Client: The target is a PH domain-containing protein from an unclassified Okeania, possibly just one domain of it: MTNINLPAGNLTLKLISKEPKNPRWISVFIQTDKEMIELGAEGDSDIVERFSSFLNLDIPLHEERTHIKNGVVYTTILLLSELHTAIYGIRKSGNVEIYFQNGMNLQSIATINLSQEECNVWIQKLNDLLN

The starting nanobody, numbered sequentially along its chain, is: EVQLVESGGGVVQPGGSLRLSCVASRIPYILPFVAWYRQTPGNQRDWLATIIFDFLIDYADSVKGRFTVSRDNAKNTVYLQMNSLRPEDTALYYCRDQVLGYWGQGTLVTVSS

Predicted structure:
Amino acid sequence: MTNINLPAGNLTLKLISKEPKNPRWISVFIQTDKEMIELGAEGDSDIVERFSSFLNLDIPLHEERTHIKNGVVYTTILLLSELHTAIYGIRKSGNVEIYFQNGMNLQSIATINLSQEECNVWIQKLNDLLN
Amino acid sequence: EVQLVESGGGVVQPGGSLRLSCVASRIPYILPFVAWYRQTPGNQRDWLATIIFDFLIDYADSVKGRFTVSRDNAKNTVYLQMNSLRPEDTALYYCRDQVLGYWGQGTLVTVSS
């Protein structure tokens, strides 16, 4: 079990296995230049599956749990346990946006933009959680 | 597990209005992604409208301009305001949690002269 850093410009999404007796339970943080914000936790397989499905731009999302308008795909990536951060994604032409909001009051925590190449890097790093 | 309960259905005249409610309970968070559907006997459920938090509201062409989705986050409730109702709007109306796929039980709307 490892600590995974997913960089996006001046932000980093950090995935940390901090409990040795529960190594598959992953704490999720946003790291900025000034602070580290706890977002909650979730199982490693759910994190990897939900993020990788969204980030793989070569594979269309045709699930009932997505919404498509004018070629733009909207989906909820994950609802984290413990602090209930909502993580949702928007696929646009050639890039994605990922939004992090407090699920209890909808206050925005962070927004991340990724190019296709950055999505591929994130997918590769996410797979390290399962190994 | 989330529980969704629709209410506000009833019988109205053509040209009338109704407001449906979808109350989400048994969860500590606000439902981020909710959609409205309707179903007539012998047919599949038809999508009507989607609301995702505060950044997307979308409508099927058949109801655009007549139906409006809104939300009250303090009550964890999504509304469907239906105006200028027509006989073809007669159906069982459902809300759905689009993240986990749970459905409400439905509320019946009848538009008849």
């Amino acid at each position: 079990m490892t600590n995974i850093n997913l960089p996006a410009g001046n932000l980093t999404l950090k995935l940390i296995s901090k409990e040795p007796k529960n190594p598959r339970w992953i704490s999720v943080f946003i790291q900025t230049d000034k602070e580290m914000i706890e977002l909650g936790a979730e199982g490693d397989s759910d994190i990897v599956e939900r993020f990788s499905s969204f980030l793989n731009l070569d594979i269309p999302l045709h699930e009932e749990r997505t919404h498509i308008k004018n070629g733009v795909v909207y989906t909820t990536i994950l609802l984290l346990s413990e602090l209930h951060t909502a993580i949702y994604g928007i696929r646009k032409s050639g890039n994605v946006e990922i939004y992090f909001q407090n699920g209890m009051n909808l206050q925005s925590i962070a927004t991340i933009n990724l190019s296709q190449e950055e999505c591929n890097v994130w997918i590769q790093k996410l797979n390290d959680l399962l190994n | 597990e989330v529980q969704l309960v629709e209410s506000g259905g009833g019988v109205v005249q053509p040209g009338g209005s109704l407001r449906l409610s979808c109350v989400a309970s048994r969860i500590p968070y606000i439902l981020p992604f909710v959609a409205w559907y309707r179903q007539t006997p012998g047919n599949q459920r038809d999508w009507l409208a989607t609301i995702i938090f505060d950044f997307l509201i979308d409508y099927a062409d058949s109801v655009k301009g007549r139906f409006t989705v809104s939300r009250d986050n303090a009550k964890n409730t999504v509304y469907l305001q239906m105006n200028s109702l027509r006989p073809e709007d007669t159906a069982l109306y459902y809300c759905r949690d689009q993240v986990l796929g749970y459905w409400g039980q439905g509320t019946l709307v009848t538009v008849s002269s």

Consultant: All structures and binding effects discussed here are computed predictions rather than measurements.

Client: What does Phe53Leu + Ile57Gln + Gln98Arg + Val99Asp do to the binder?

Consultant: The predicted effect is positive, and this becomes the working design. In CDR3, Asp99 gives up valine's backbone hydrogen bond to target Arg65 but bonds to the hydroxyl-bearing Thr76 and Tyr88, natural partners for a carboxylate. Arg98 hydrogen-bonds to the target backbone at Glu63, Glu64 and Thr66, where glutamine reaches only Glu64. In CDR2, Leu53 keeps phenylalanine's packing on target Tyr88, Gln101 and Leu106 but loses Ala86, while Gln57 makes no lasting contact. The added hydrogen bonds may help, but no single substitution can take the credit.

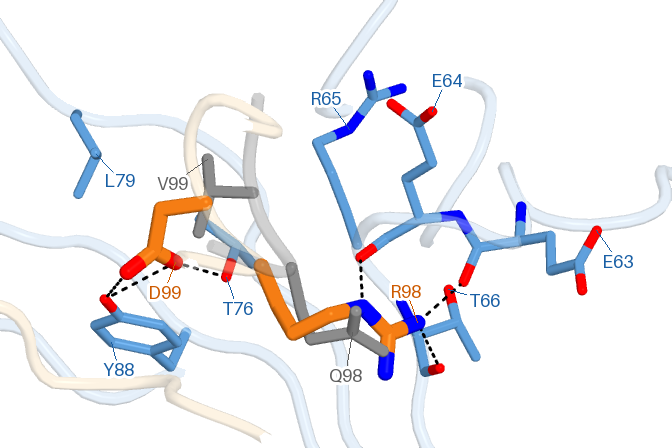
Val99Asp and Gln98Arg near target Glu63 to Thr66, Thr76, Leu79 and Tyr88, with old side chains gray, new ones orange and target residues blue. Each close-up shows one of several predicted models, with close polar atoms joined by dashes; only those that persist from model to model count as bonds in the text.

Client: What about Pro32Ala in CDR1?

Consultant: It has a strongly negative predicted effect. Pro32 rests against target Tyr88 and Leu106, whereas the alanine variant has no reliable docked arrangement. Proline's ring probably supplies both a nonpolar surface and a constraint on the loop's shape.

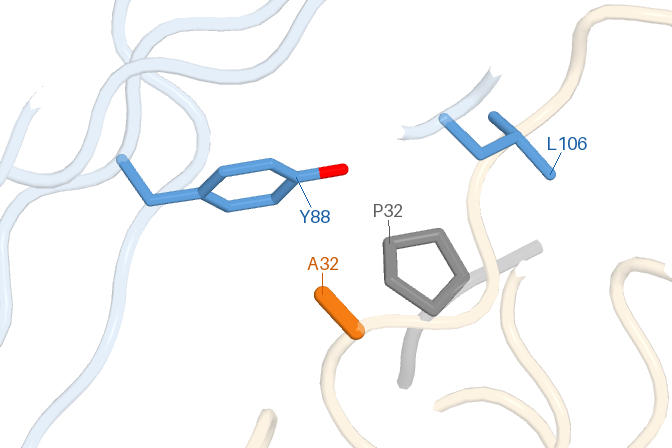
Pro32Ala with target Tyr88 and Leu106.

Client: And Asp58Thr in CDR2?

Consultant: The prediction is strongly negative. Asp58 hydrogen-bonds to target His67 and forms a salt bridge with Lys69. With threonine, the binder cannot be placed with confidence. A neutral, branched side chain is presumably a poor replacement for a carboxylate serving two polar partners.

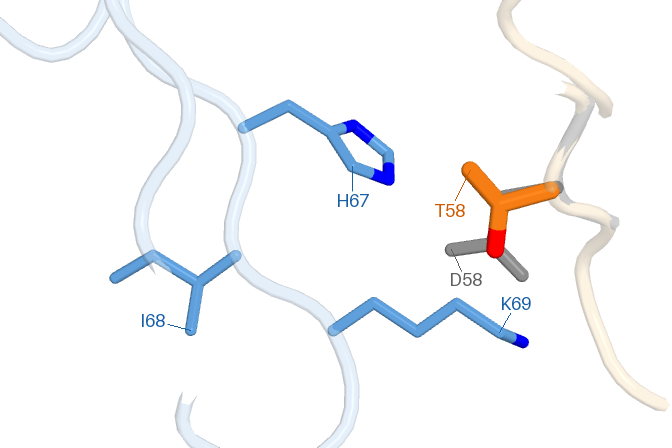
Asp58Thr laid onto the earlier design's pose, beside target His67, Ile68 and Lys69.

Client: How does Pro32Met fare?

Consultant: Here the predicted effect is very negative, and no dependable complex emerges. Methionine offers ample nonpolar surface for target Tyr88 and Leu106, but it is long and flexible. Since alanine also does poorly, proline's particular shape seems to matter more than hydrophobicity alone.

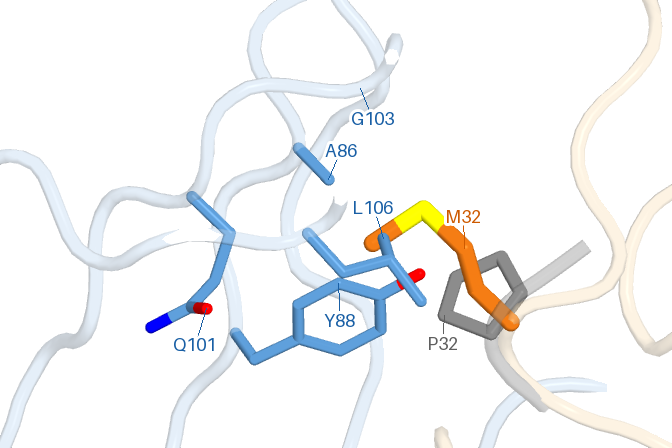
Pro32Met laid onto the earlier design's pose, among target Ala86, Tyr88, Gln101, Gly103 and Leu106.

Client: What happens with Pro28Ala, also in CDR1?

Consultant: The predicted effect is negative. Pro28 lies against target His84, while alanine touches Met104 instead. That new contact apparently does not make up for losing the ring-against-ring packing, or perhaps proline's stiffness.

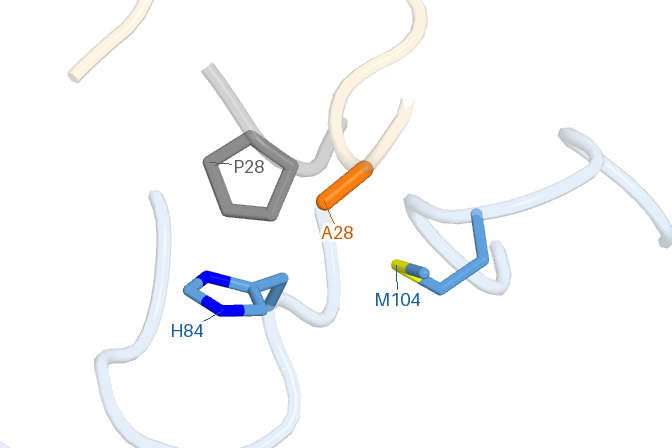
Pro28Ala near target His84 and Met104.

Client: What does Ile52Thr do in CDR2?

Consultant: It has a large negative effect in the predictions. Ile52 packs against target Tyr74, and the threonine variant yields no trustworthy binding arrangement. Threonine keeps the branching but is smaller and more polar, which suggests that this aromatic patch favors a larger hydrocarbon partner.

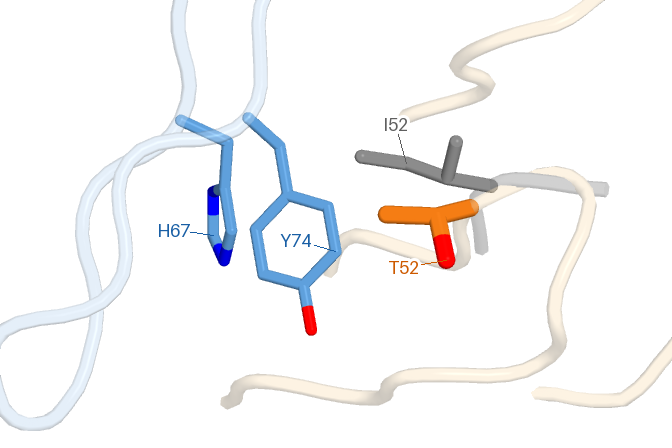
Ile52Thr with target His67 and Tyr74.

Client: How about Ile30Leu in CDR1?

Consultant: The predicted effect is strongly negative. Ile30 makes a backbone-to-backbone hydrogen bond with target Gly103 and packs along the same loop at Met104, Asn105 and Leu106. Leucine retains only the Leu106 contact. The two side chains are isomers, so isoleucine's branch next to the backbone may be what seats this segment against the target.

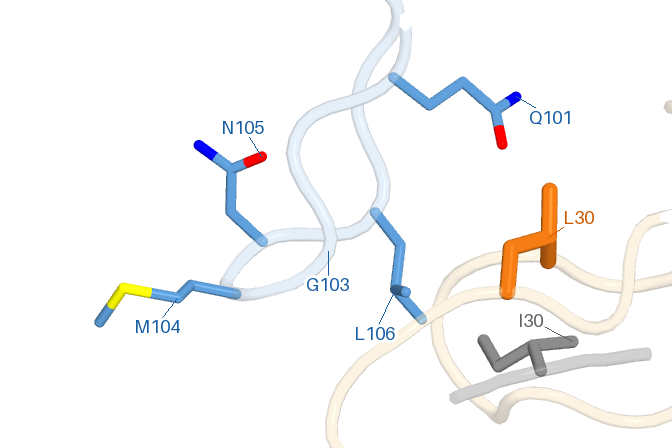
Ile30Leu beside target Gln101 and Gly103 to Leu106.

Client: What comes of Leu100Arg in CDR3?

Consultant: A positive effect is predicted, so Arg100 joins the working design. Leu100 has no persistent target contact, and arginine only grazes target Leu79. That hardly explains the gain, although a charged side chain may suit a position outside the main interface better than leucine does.

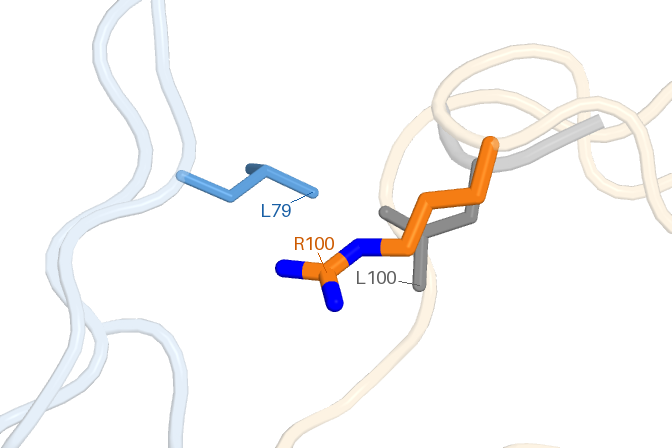
Leu100Arg near target Leu79.

Client: And Thr50Asn in CDR2?

Consultant: Its predicted effect is strongly negative. Thr50 both hydrogen-bonds to and packs against target His67, while asparagine keeps only the bond. Binder Phe33 also loses target Arg65 and Thr66, and Pro28 shifts from target His84 to Leu83. New contacts appear, including one between binder Leu53 and target Tyr99, but a hydrogen bond without threonine's snug fit seems insufficient here.

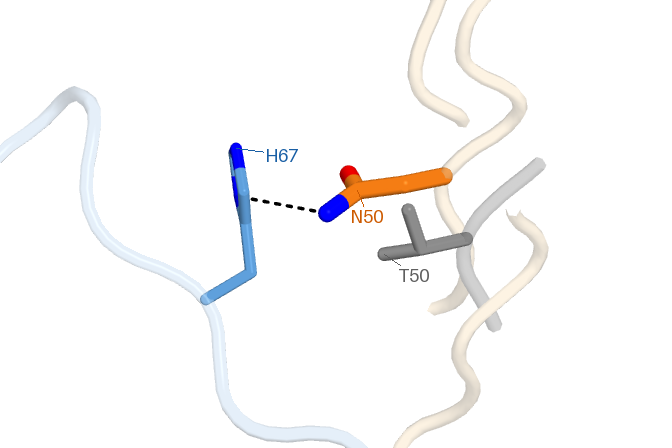
Thr50Asn with target His67.

Client: What about Asp54Ser in the same loop?

Consultant: This comes out negative in the predictions. Asp54 only brushes target Gln101, and serine makes no consistent contact. So small a difference says little about the cause, though aspartate might help shape the CDR2 turn.

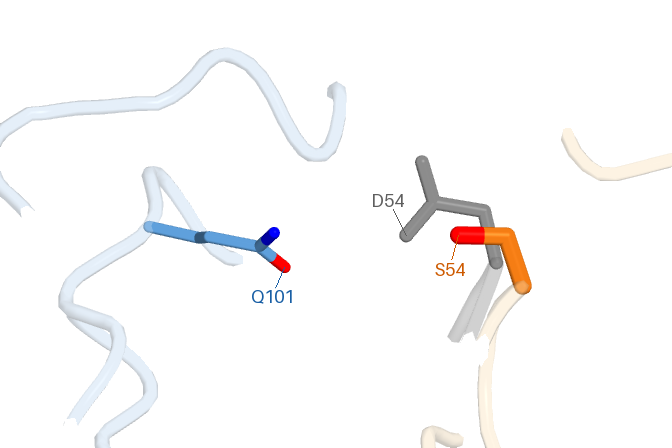
Asp54Ser near target Gln101.

Client: How does the neighboring Phe55Gln do?

Consultant: The predicted effect is negative. Phe55 lies on target Ile90 and Tyr99, whereas glutamine leaves both to pack against and hydrogen-bond with Tyr88. The extra polar bond appears to be worth less than an aromatic ring covering that hydrophobic surface.

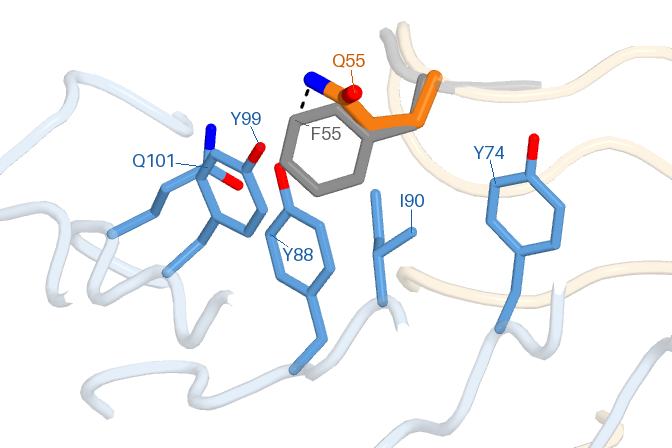
Phe55Gln among target Tyr74, Tyr88, Ile90, Tyr99 and Gln101.

Client: What does Ile52Leu do?

Consultant: Its predicted effect is positive, and the working design now carries Leu52. Both side chains pack against target Tyr74 and Tyr88, so the difference may lie in how leucine's more distant branch fits them. Compared with the preceding model, binder Pro32 regains target Leu106 and Asp99 regains its packing and hydrogen bond with Tyr88, while Phe33 loses Thr66. These contacts come and go between models, so they offer only a tentative explanation.

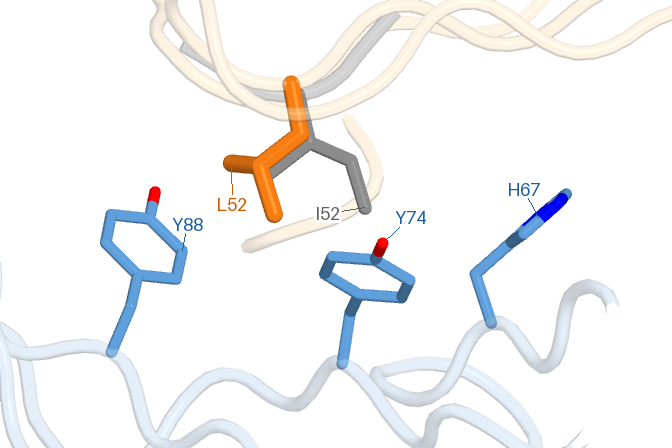
Ile52Leu with target His67, Tyr74 and Tyr88.

Client: And Asp58Asn?

Consultant: A strongly negative effect is predicted. Asp58 touches target His67 and Lys69 and hydrogen-bonds to the histidine, but asparagine keeps only the packing on Lys69. It has nearly the same shape without the charge. Together with the threonine result, this points to the carboxylate as the important feature.

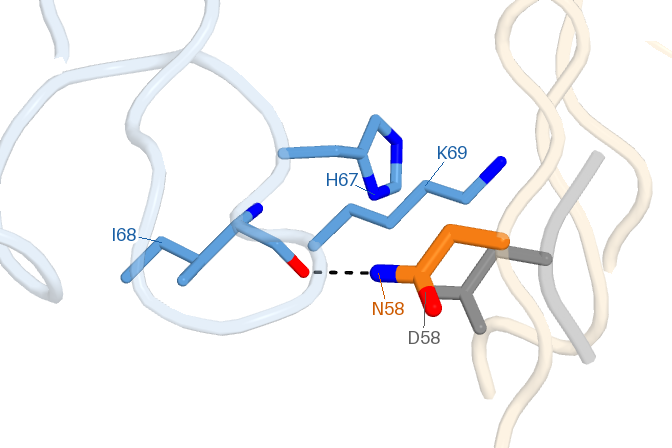
Asp58Asn beside target His67, Ile68 and Lys69.

Client: What happens with Leu52His?

Consultant: The prediction is very negative. Histidine keeps leucine's contact with target Tyr88 but loses Tyr74. Binder Trp47 also loses its packing on target His67, Thr50 its hydrogen bond to that residue, and Pro32 its contact with Leu106, although Tyr29 gains Leu79. As with threonine, a more polar side chain seems ill suited to these tyrosines.

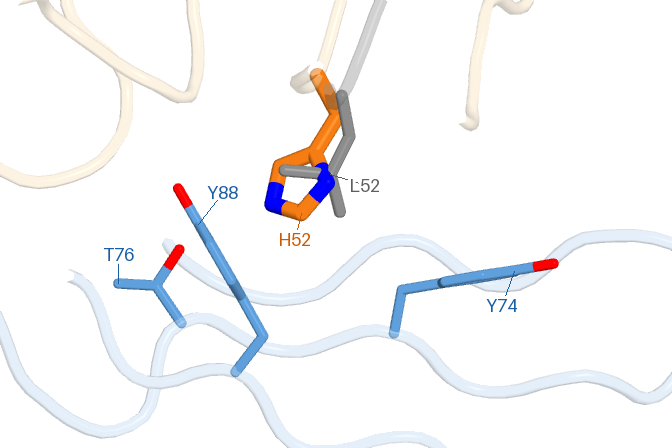
Leu52His near target Tyr74, Thr76 and Tyr88.

Client: What does Pro32Ala do now that Leu52 and Arg100 are present?

Consultant: The predicted effect is still negative, though less severe. Alanine only skims target Tyr88 and Leu106, where proline packs against both, and binder Tyr29 loses target His84 and Gly103. That fits the idea that proline both fills this spot and positions the rest of CDR1.

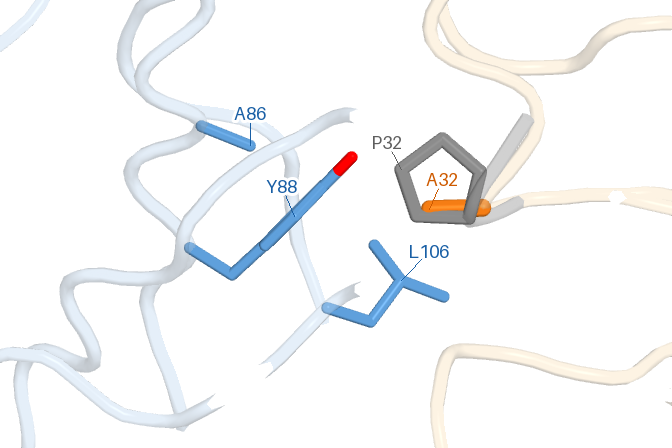
Pro32Ala with target Ala86, Tyr88 and Leu106.

Client: How about Ile30Met + Thr50Asn + Phe55His + Arg98Met?

Consultant: Together they have a large negative predicted effect. Met30 preserves isoleucine's contacts with target Gly103 through Leu106. Asn50, however, loses His67 and only grazes Lys69 and Tyr74, while His55 loses Ile90 and scarcely reaches Tyr99. Met98 trades arginine's bonds to the target's Glu64 and Thr66 backbone for packing and a backbone hydrogen bond with His67. Framework Trp47 gains target Lys69 and Asn70, suggesting a shifted binder. Thr50Asn is unfavorable alone in an earlier design, but the blame here cannot be apportioned.

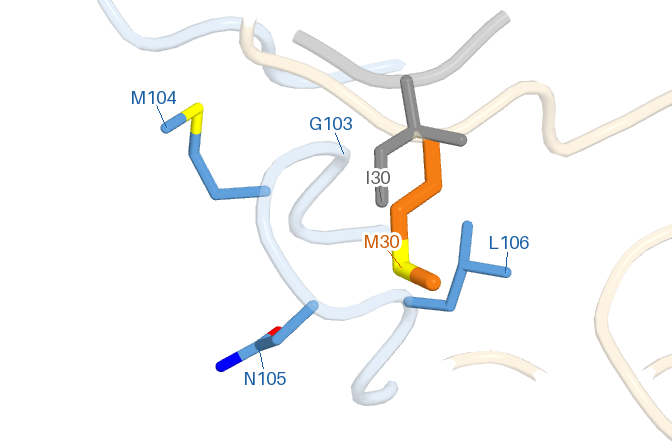
Ile30Met beside target Gly103, Met104, Asn105 and Leu106.

Client: And Pro28Gly + Ile30Leu + Phe33Tyr + Leu56Thr?

Consultant: The predicted effect is strongly negative, with no credible docked structure. In the working design, Pro28 contacts target His84 and Met104, and Ile30 holds the Gly103 loop. Phe33 packs on target Arg65, His67 and Tyr88, and Leu56 on His67, Lys69 and Tyr74. The substitutions plausibly loosen CDR1 and add polarity at packed positions. Ile30Leu is already unfavorable alone, so the other three cannot be judged individually.

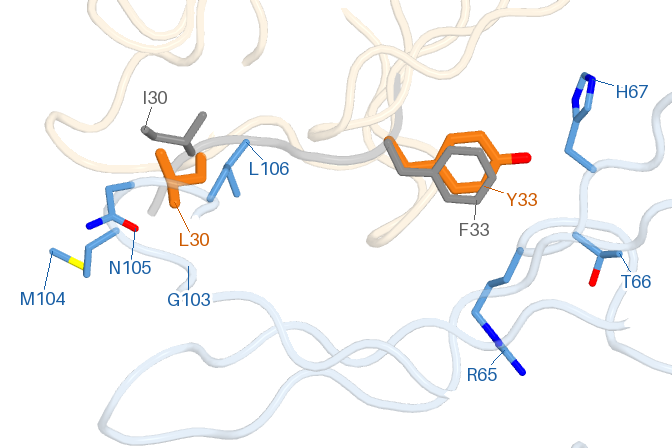
Ile30Leu and Phe33Tyr laid onto the earlier design's pose, near target Arg65 to His67 and Gly103 to Leu106.

Client: Which design is best overall?

Consultant: The working design, carrying Ile52Leu + Phe53Leu + Ile57Gln + Gln98Arg + Val99Asp + Leu100Arg. Its predicted effect relative to the start is strongly positive, and its interface is modelled with confidence. Its sequence is: EVQLVESGGGVVQPGGSLRLSCVASRIPYILPFVAWYRQTPGNQRDWLATILLDFLQDYADSVKGRFTVSRDNAKNTVYLQMNSLRPEDTALYYCRDRDRGYWGQGTLVTVSS

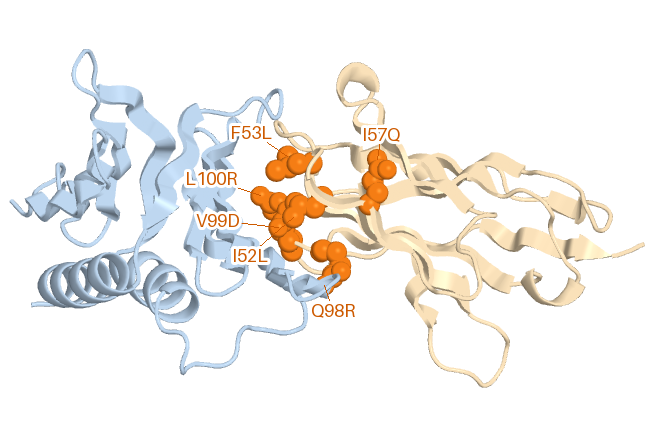
The whole final complex, with the target pale blue, the binder pale orange and side chains that differ from the start as orange spheres.

Client: So what does this target want from a binder?

Consultant: The predictions favor well-fitted nonpolar side chains on the target's strands, with specific polar partners alongside. In CDR2, that means leucine at 52 against target Tyr74 and Tyr88, and phenylalanine at 55 over Ile90 and Tyr99. Target His67 and Lys69 favor the binder's compact Thr50 and negatively charged Asp58, with Trp47, Phe33 and Leu56 packing nearby.

In CDR1, the predictions favor prolines at 28 and 32, and isoleucine at 30, whose backbone pairs with target Gly103. In CDR3, Arg98 bonds to the target backbone and Asp99 to Thr76 and Tyr88, though their benefit is seen only in combination with Leu53 and Gln57. Arg100 and Asp54 are preferred for reasons their contacts leave unclear.

The predictions argue against polar replacements at 52 or 55, neutralizing Asp58, asparagine at 50 and removing either proline. Even isomers need individual attention: isoleucine to leucine is favored at 52 and strongly disfavored at 30.